Scientist: The target is a type II toxin-antitoxin system MqsR family toxin from an unclassified Variovorax: MLRLGRISFKPDDSAMEKSKPRWSLSVVRALAVEGRWAVSHSALAGAARLGLDAAGLLRLVMALGSADFHRSMNRAADRRSWQDVYRTAGATGCVELKLSAQAELLIASCQACRP

The starting minibinder is: SKRRKKILKKLMEVLDKIEKKGPSPSDFAEAFDLINDLIKNPNSPEDRPFLMQLFDILVAIALNKNMDKEERRKMIKEMKKILKKLLKEEEASQ

Predicted complex (target, then binder):
């Protein structure tokens, strides 16, 4: 990498984004403990299909470890729509969670892991 | 193992901090990291119910804002009982 400031470009970042979450789990859990969290309507619907309510979702978040990290992704090019993706064991199998913690913890998605 | 024993002792220390100084997000985060490590690296399947009990108690303490100080101390003492049992078993299996 050249020492010309910030020259790295977005197209080559996907592999590096998988190795490190955008928010640490200590930050994520701290927000949950402080009551600064929300669950999206789509995450609640996905959780319900897996037999989980909002409390169950929060319990899964508290159980996350660094090894559960799958990748970070950005839904838009503006870098303000980052989500950390985790895959963890649930009661009915592998569960995929997407979360962000910009201002508050947002559990943005919950679904069965896809092949 | 030496690593598992170290984690159990560290968790005891963190629980002492929460009991004496009151809850803090960083102390809870450390406690969850330690318990989750133990659950994901079990010494035996017989430990799992006790580790899950520790996890459930910590969730109750960390997420219940209306818990008074005496109730929290009682629940931490129960966690310490479980930890002492696990430490005794770890030392016996050396």

Colleague: Every structure and binding outcome we discuss is a computed prediction, not a measurement.

Scientist: Trial 1 makes F28Y, F32M and K65R. Binder F28 rests on target V33, F32 lies against target R29 and M62, and K65 touches target E34 and hydrogen-bonds to its backbone. What happens?

Colleague: The modelled interaction gets much weaker, with no reliable placement of the binder. Changing two aromatic side chains may disturb the packing, but no single mutation can be blamed.

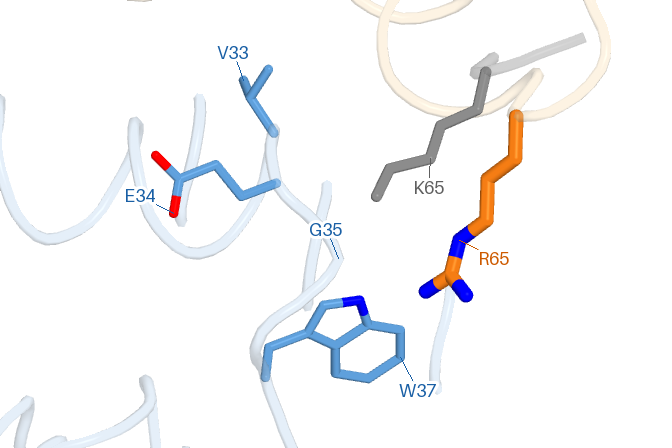
K65R overlaid on the earlier pose near target V33, E34 and W37, with the old side chain gray, the new one orange and target residues blue. The close-ups each come from a single predicted structure, whose polar contacts are dashed; the text follows the consensus of the predictions, so the two can differ.

Scientist: Trial 2 tries N36H, K40W and F55I. Binder N36 hydrogen-bonds to the backbone of target M62, A63 and L64, K40 forms a salt bridge with target D68, and F55 covers target R59, M62 and A63.

Colleague: That is a predicted loss, and the binding position is uncertain. Tryptophan cannot supply lysine's charge, though the other mutations could matter as much.

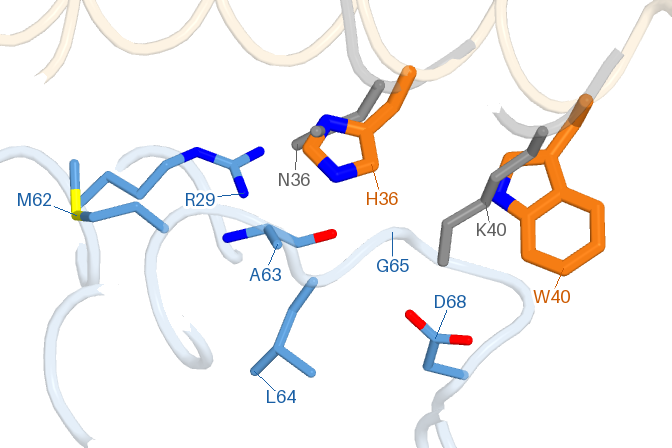
N36H and K40W overlaid on the earlier pose near target M62, A63, L64 and D68.

Scientist: What about K40Y, F55Q and D56Q in trial 3? Like K40, binder D56 makes a salt bridge, in its case with target R59.

Colleague: The predicted loss is large, and no convincing complex emerges. Removing two charge pairs while making a hydrophobic contact polar is plausibly too much.

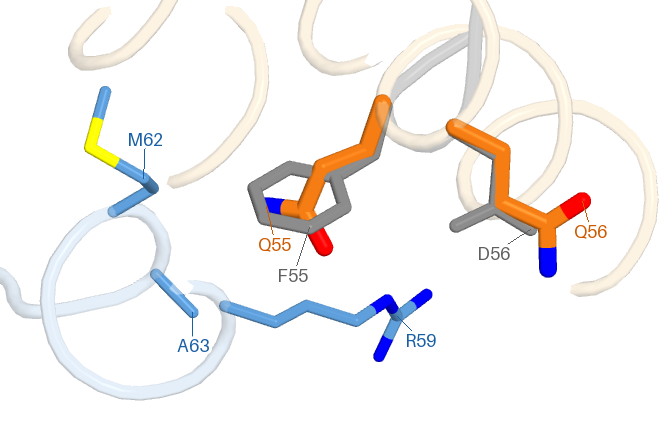
F55Q and D56Q overlaid on the earlier pose near target R59, M62 and A63.

Scientist: Trial 4 is L63F alone. This leucine, on the binder's third helix, touches target V33 and L58.

Colleague: The modelled interaction gets stronger, so this becomes the incumbent. Phenylalanine keeps both contacts and also reaches target A32 and M62, while binder A29 picks up target A30. The larger ring probably covers more of the nonpolar patch formed by two helical stretches of the target.

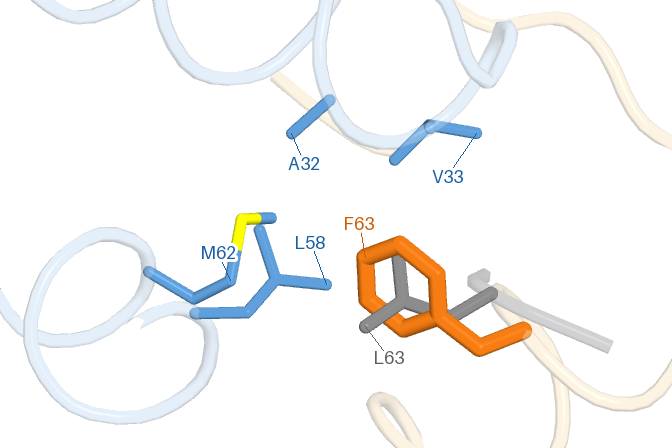
L63F beside target A32, V33, L58 and M62.

Scientist: With F63 carried forward, trial 5 makes F32I, D33E and F63K. Binder D33 pairs with target R29, and the two phenylalanines share target M62.

Colleague: Predicted binding falls sharply, and the binder finds no settled position. A charged lysine seems ill suited to that nonpolar patch, although this trial doesn't isolate it.

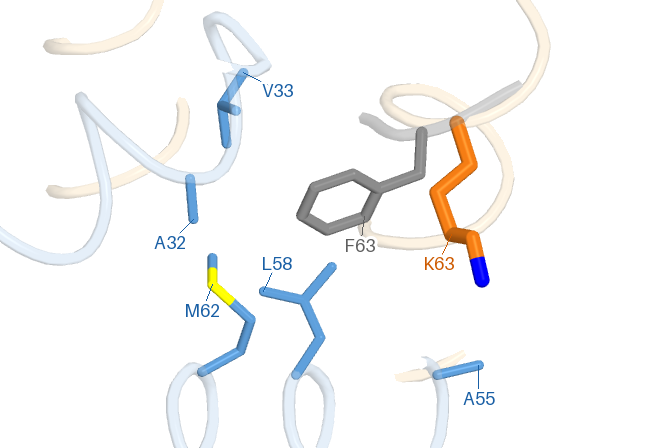
F63K overlaid on the earlier pose near target A32, V33, L58 and M62.

Scientist: Trial 6 is P25V, on the binder's second helix, where proline touches target A30 and E34.

Colleague: It brings a large predicted loss. Valine touches the same two residues, and binder A29 loses target A30. So small a change in contacts doesn't explain the size of the drop.

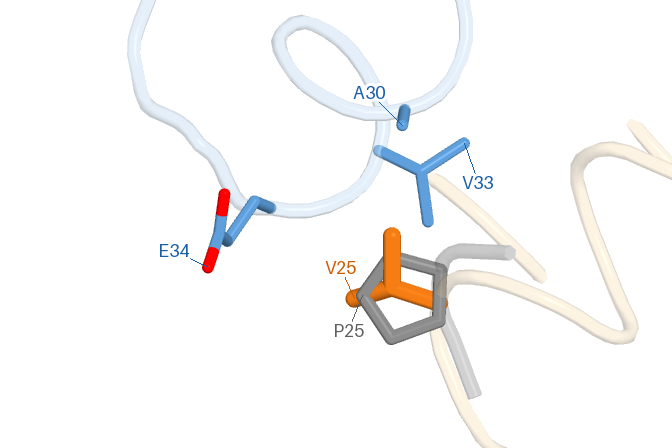
P25V beside target A30, V33 and E34.

Scientist: Trial 7 combines P25L, F32I and F55L. The proline meets target A30 and E34, and both rings contact target M62.

Colleague: The modelled interaction gets far weaker, without a trustworthy pose. All three replacements are hydrophobic, which suggests that shape matters too.

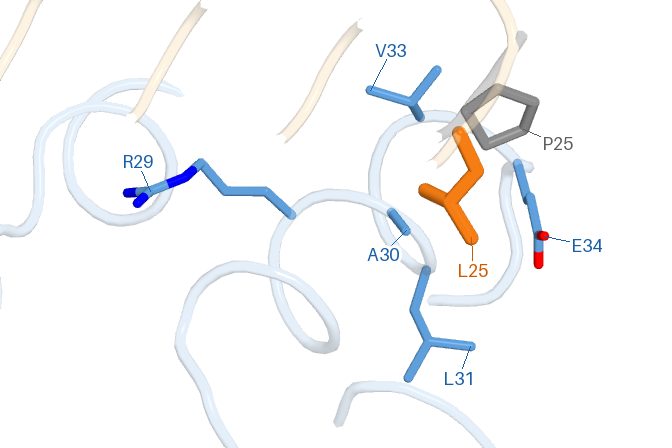
P25L overlaid on the earlier pose near target A30, V33 and E34.

Scientist: And F55Y by itself, in trial 8? The binder's ring sits against target R59, M62 and A63.

Colleague: One added hydroxyl produces a large predicted loss and leaves the docking uncertain. It may crowd the site, or be buried without a hydrogen-bond partner.

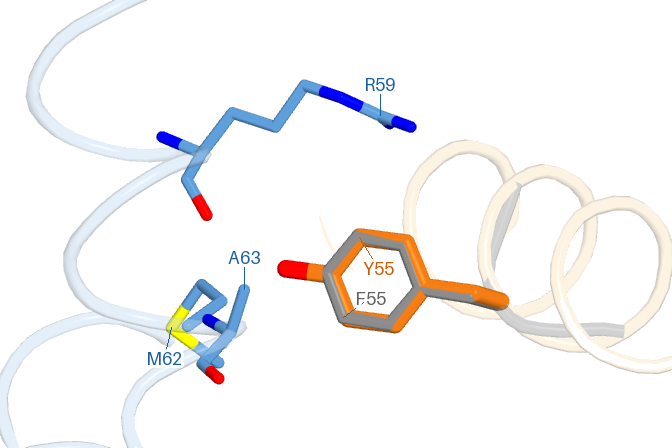
F55Y overlaid on the earlier pose near target R59, M62 and A63.

Scientist: Trial 9 has D33E, K40D and A62L. Binder D33 and K40 pair with target R29 and D68, while binder A62 only grazes target V33.

Colleague: Modelled binding is much weaker, and no dependable arrangement appears. K40D would put like charges together, but the longer glutamate or bulkier leucine might also interfere.

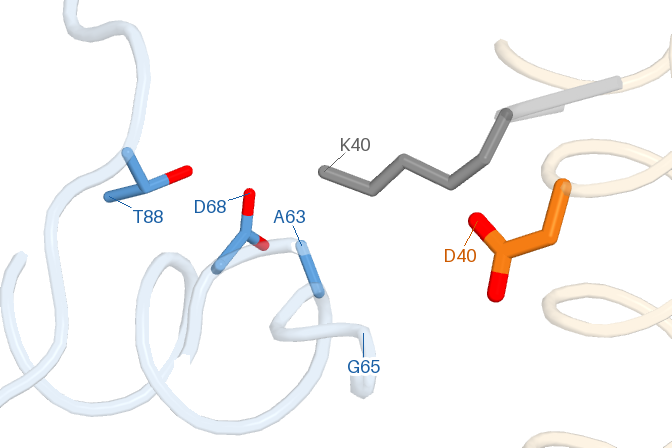
K40D near target A63, G65 and D68.

Scientist: Trial 10 makes A29Q, F32E and F55G. Binder A29 nestles against target S26, R29 and A30, and the phenylalanines lie against target M62.

Colleague: The result is a large predicted loss, with the binder's location unresolved. Removing both rings takes away much nonpolar surface, and glycine may also loosen the helix.

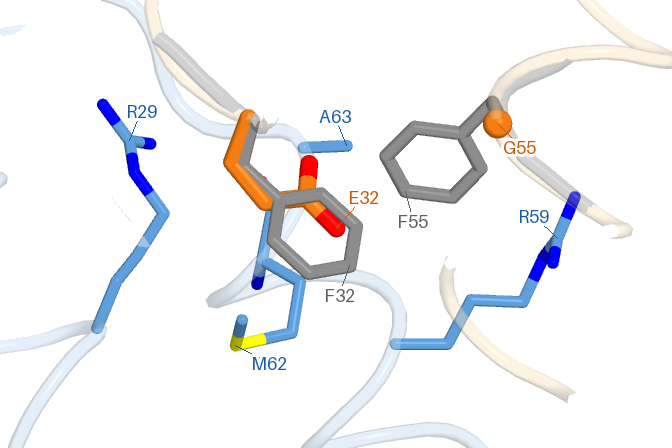
F55G and F32E overlaid on the earlier pose near target R29, R59, M62 and A63.

Scientist: Trial 11 is just N36L. In the incumbent, this asparagine touches target A63 and hydrogen-bonds to the backbone of target M62 and L64.

Colleague: The modelled interaction weakens greatly, and the complex is poorly defined. Leucine is similar in size, but its side chain cannot hydrogen-bond. Asparagine's amide probably satisfies the backbone exposed where the target's helix gives way to a loop.

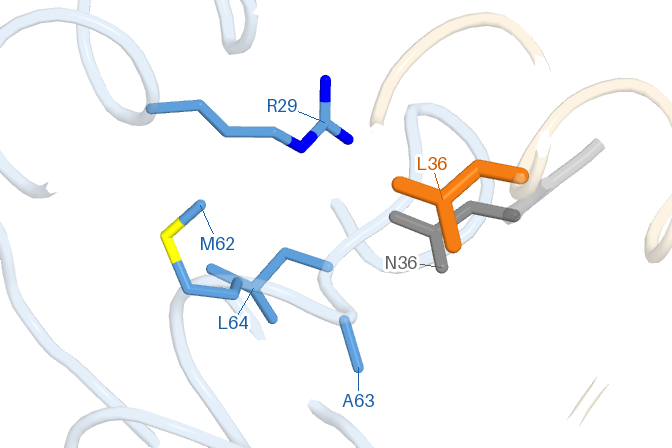
N36L near target M62, A63 and L64.

Scientist: Trial 12 tries P25Q, F28Y and N36Y. These binder positions meet target A30 and E34, target V33, and that same backbone, respectively.

Colleague: A large predicted loss follows, with no credible pose. Tyrosine is probably too long to mimic asparagine's hydrogen bonds, but the other mutations cloud that reading.

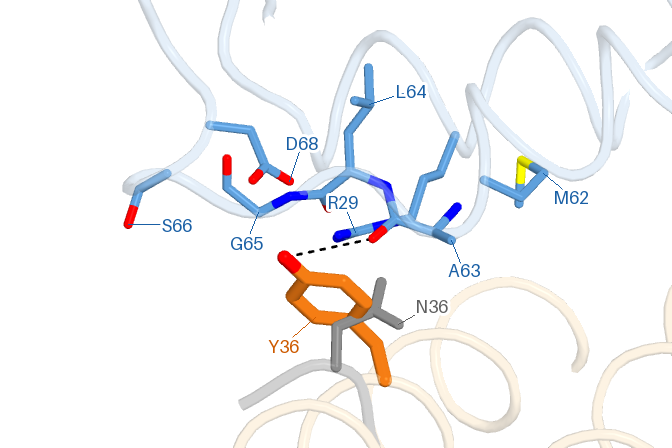
N36Y near target M62, A63, L64 and G65.

Scientist: What of P25A, F55V and F63V in trial 13? The proline touches target A30 and E34, and the rings between them span target A32, V33, L58, R59, M62 and A63.

Colleague: Predicted binding drops steeply, and the placement is unreliable. All three side chains shrink, which could leave gaps against the target.

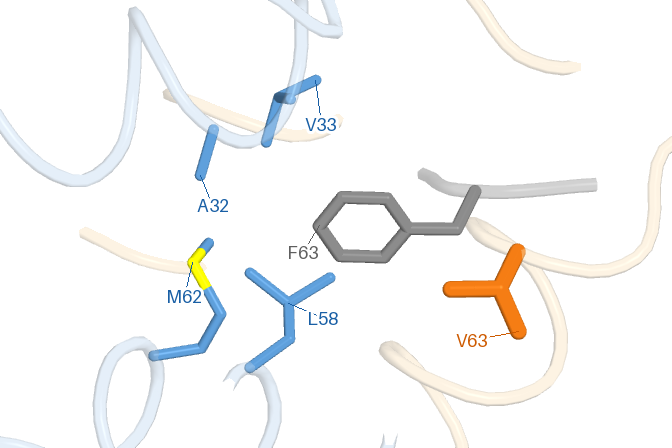
F63V near target A32, V33, L58 and M62.

Scientist: Trial 14 makes F28L, A29V and I39R. Binder F28 touches target V33, A29 touches target S26, R29 and A30, and I39 has no consistent partner.

Colleague: The modelled interaction gets much stronger, giving a new incumbent. L28 and V29 keep the same partners, and R39 just brushes target A63. Binder P25 loses target A30, and N36 loses its bond to target L64. Valine may fill its space better than alanine, but the contacts don't explain the gain or show which mutation earns it.

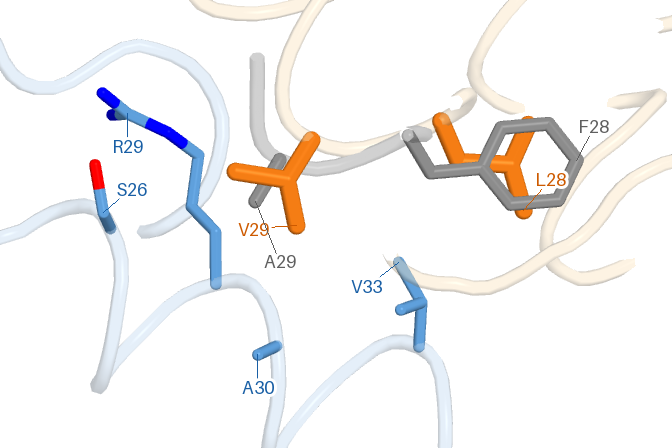
A29V and F28L beside target S26, R29, A30 and V33.

Scientist: Building on that, trial 15 makes P25V, D56E and R72K. Binder P25 now touches only target E34, D56 pairs with target R59, and R72 makes no lasting contact.

Colleague: This is a predicted gain, and all three are carried forward. V25 reaches target A30, V33 and E34, E56 keeps the salt bridge, and K72 has no regular partner. P25V alone was a large predicted loss earlier, so either its new neighbours L28 and V29 suit it better or the accompanying mutations outweigh its cost.

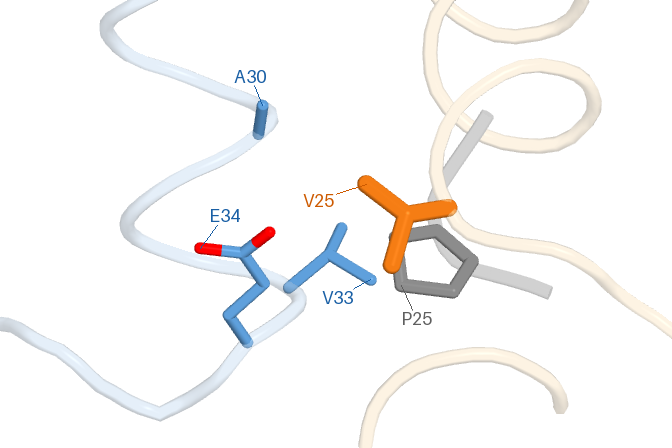
P25V beside target A30, V33 and E34.

Scientist: Trial 16 makes I18M, I57L and E89I, on the binder's first, third and fourth helices. None of these residues consistently touches the target.

Colleague: The modelled interaction is essentially unchanged, so the incumbent stays. The replacements also lack stable target contacts, which probably explains it.

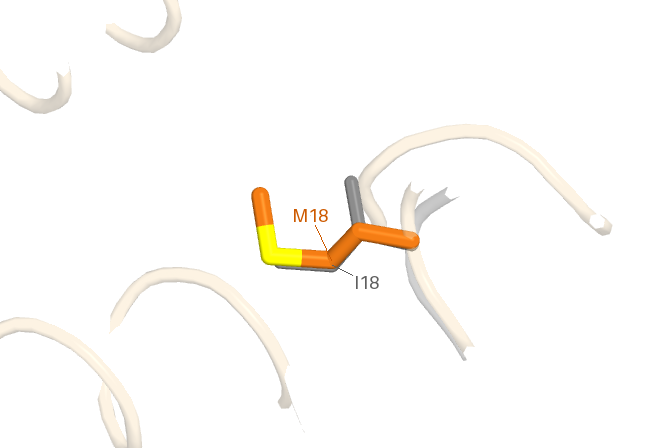
I18M, with no target residue close enough to be drawn.

Scientist: Which design is best overall?

Colleague: The one from trial 15, carrying P25V, F28L, A29V, I39R, D56E, L63F and R72K. Its predicted binding is far stronger than the start's, and its interface is modelled with confidence: SKRRKKILKKLMEVLDKIEKKGPSVSDLVEAFDLINDLRKNPNSPEDRPFLMQLFEILVAIAFNKNMDKEEKRKMIKEMKKILKKLLKEEEASQ

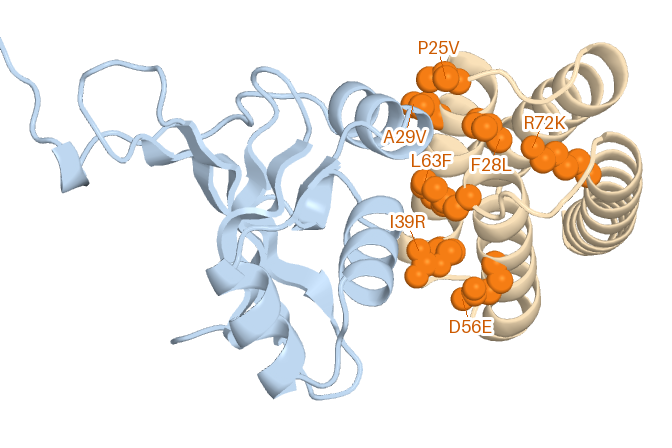
The whole final complex, with the target pale blue, the binder pale orange and side chains that differ from the start as orange spheres.

Scientist: So what does this target want from a binder?

Colleague: The predictions favor phenylalanines at binder positions 32, 55 and 63, gathered around target M62, with F63 extending to target A32, V33 and L58. They favor asparagine at binder 36, hydrogen-bonding to the backbone of target M62 and L64. Acidic side chains at binder 33 and 56 pair with target R29 and R59, and D33 also hydrogen-bonds to target S26. Compact hydrophobic valines at binder 25 and 29 cover the target helix around A30, though both were kept only as parts of combinations.

The predictions argue most directly against tyrosine at binder 55, leucine at 36, and valine at 25 without the accompanying mutations. Shrinking the three rings or making them polar also looks unfavorable, although that evidence comes from combined mutations.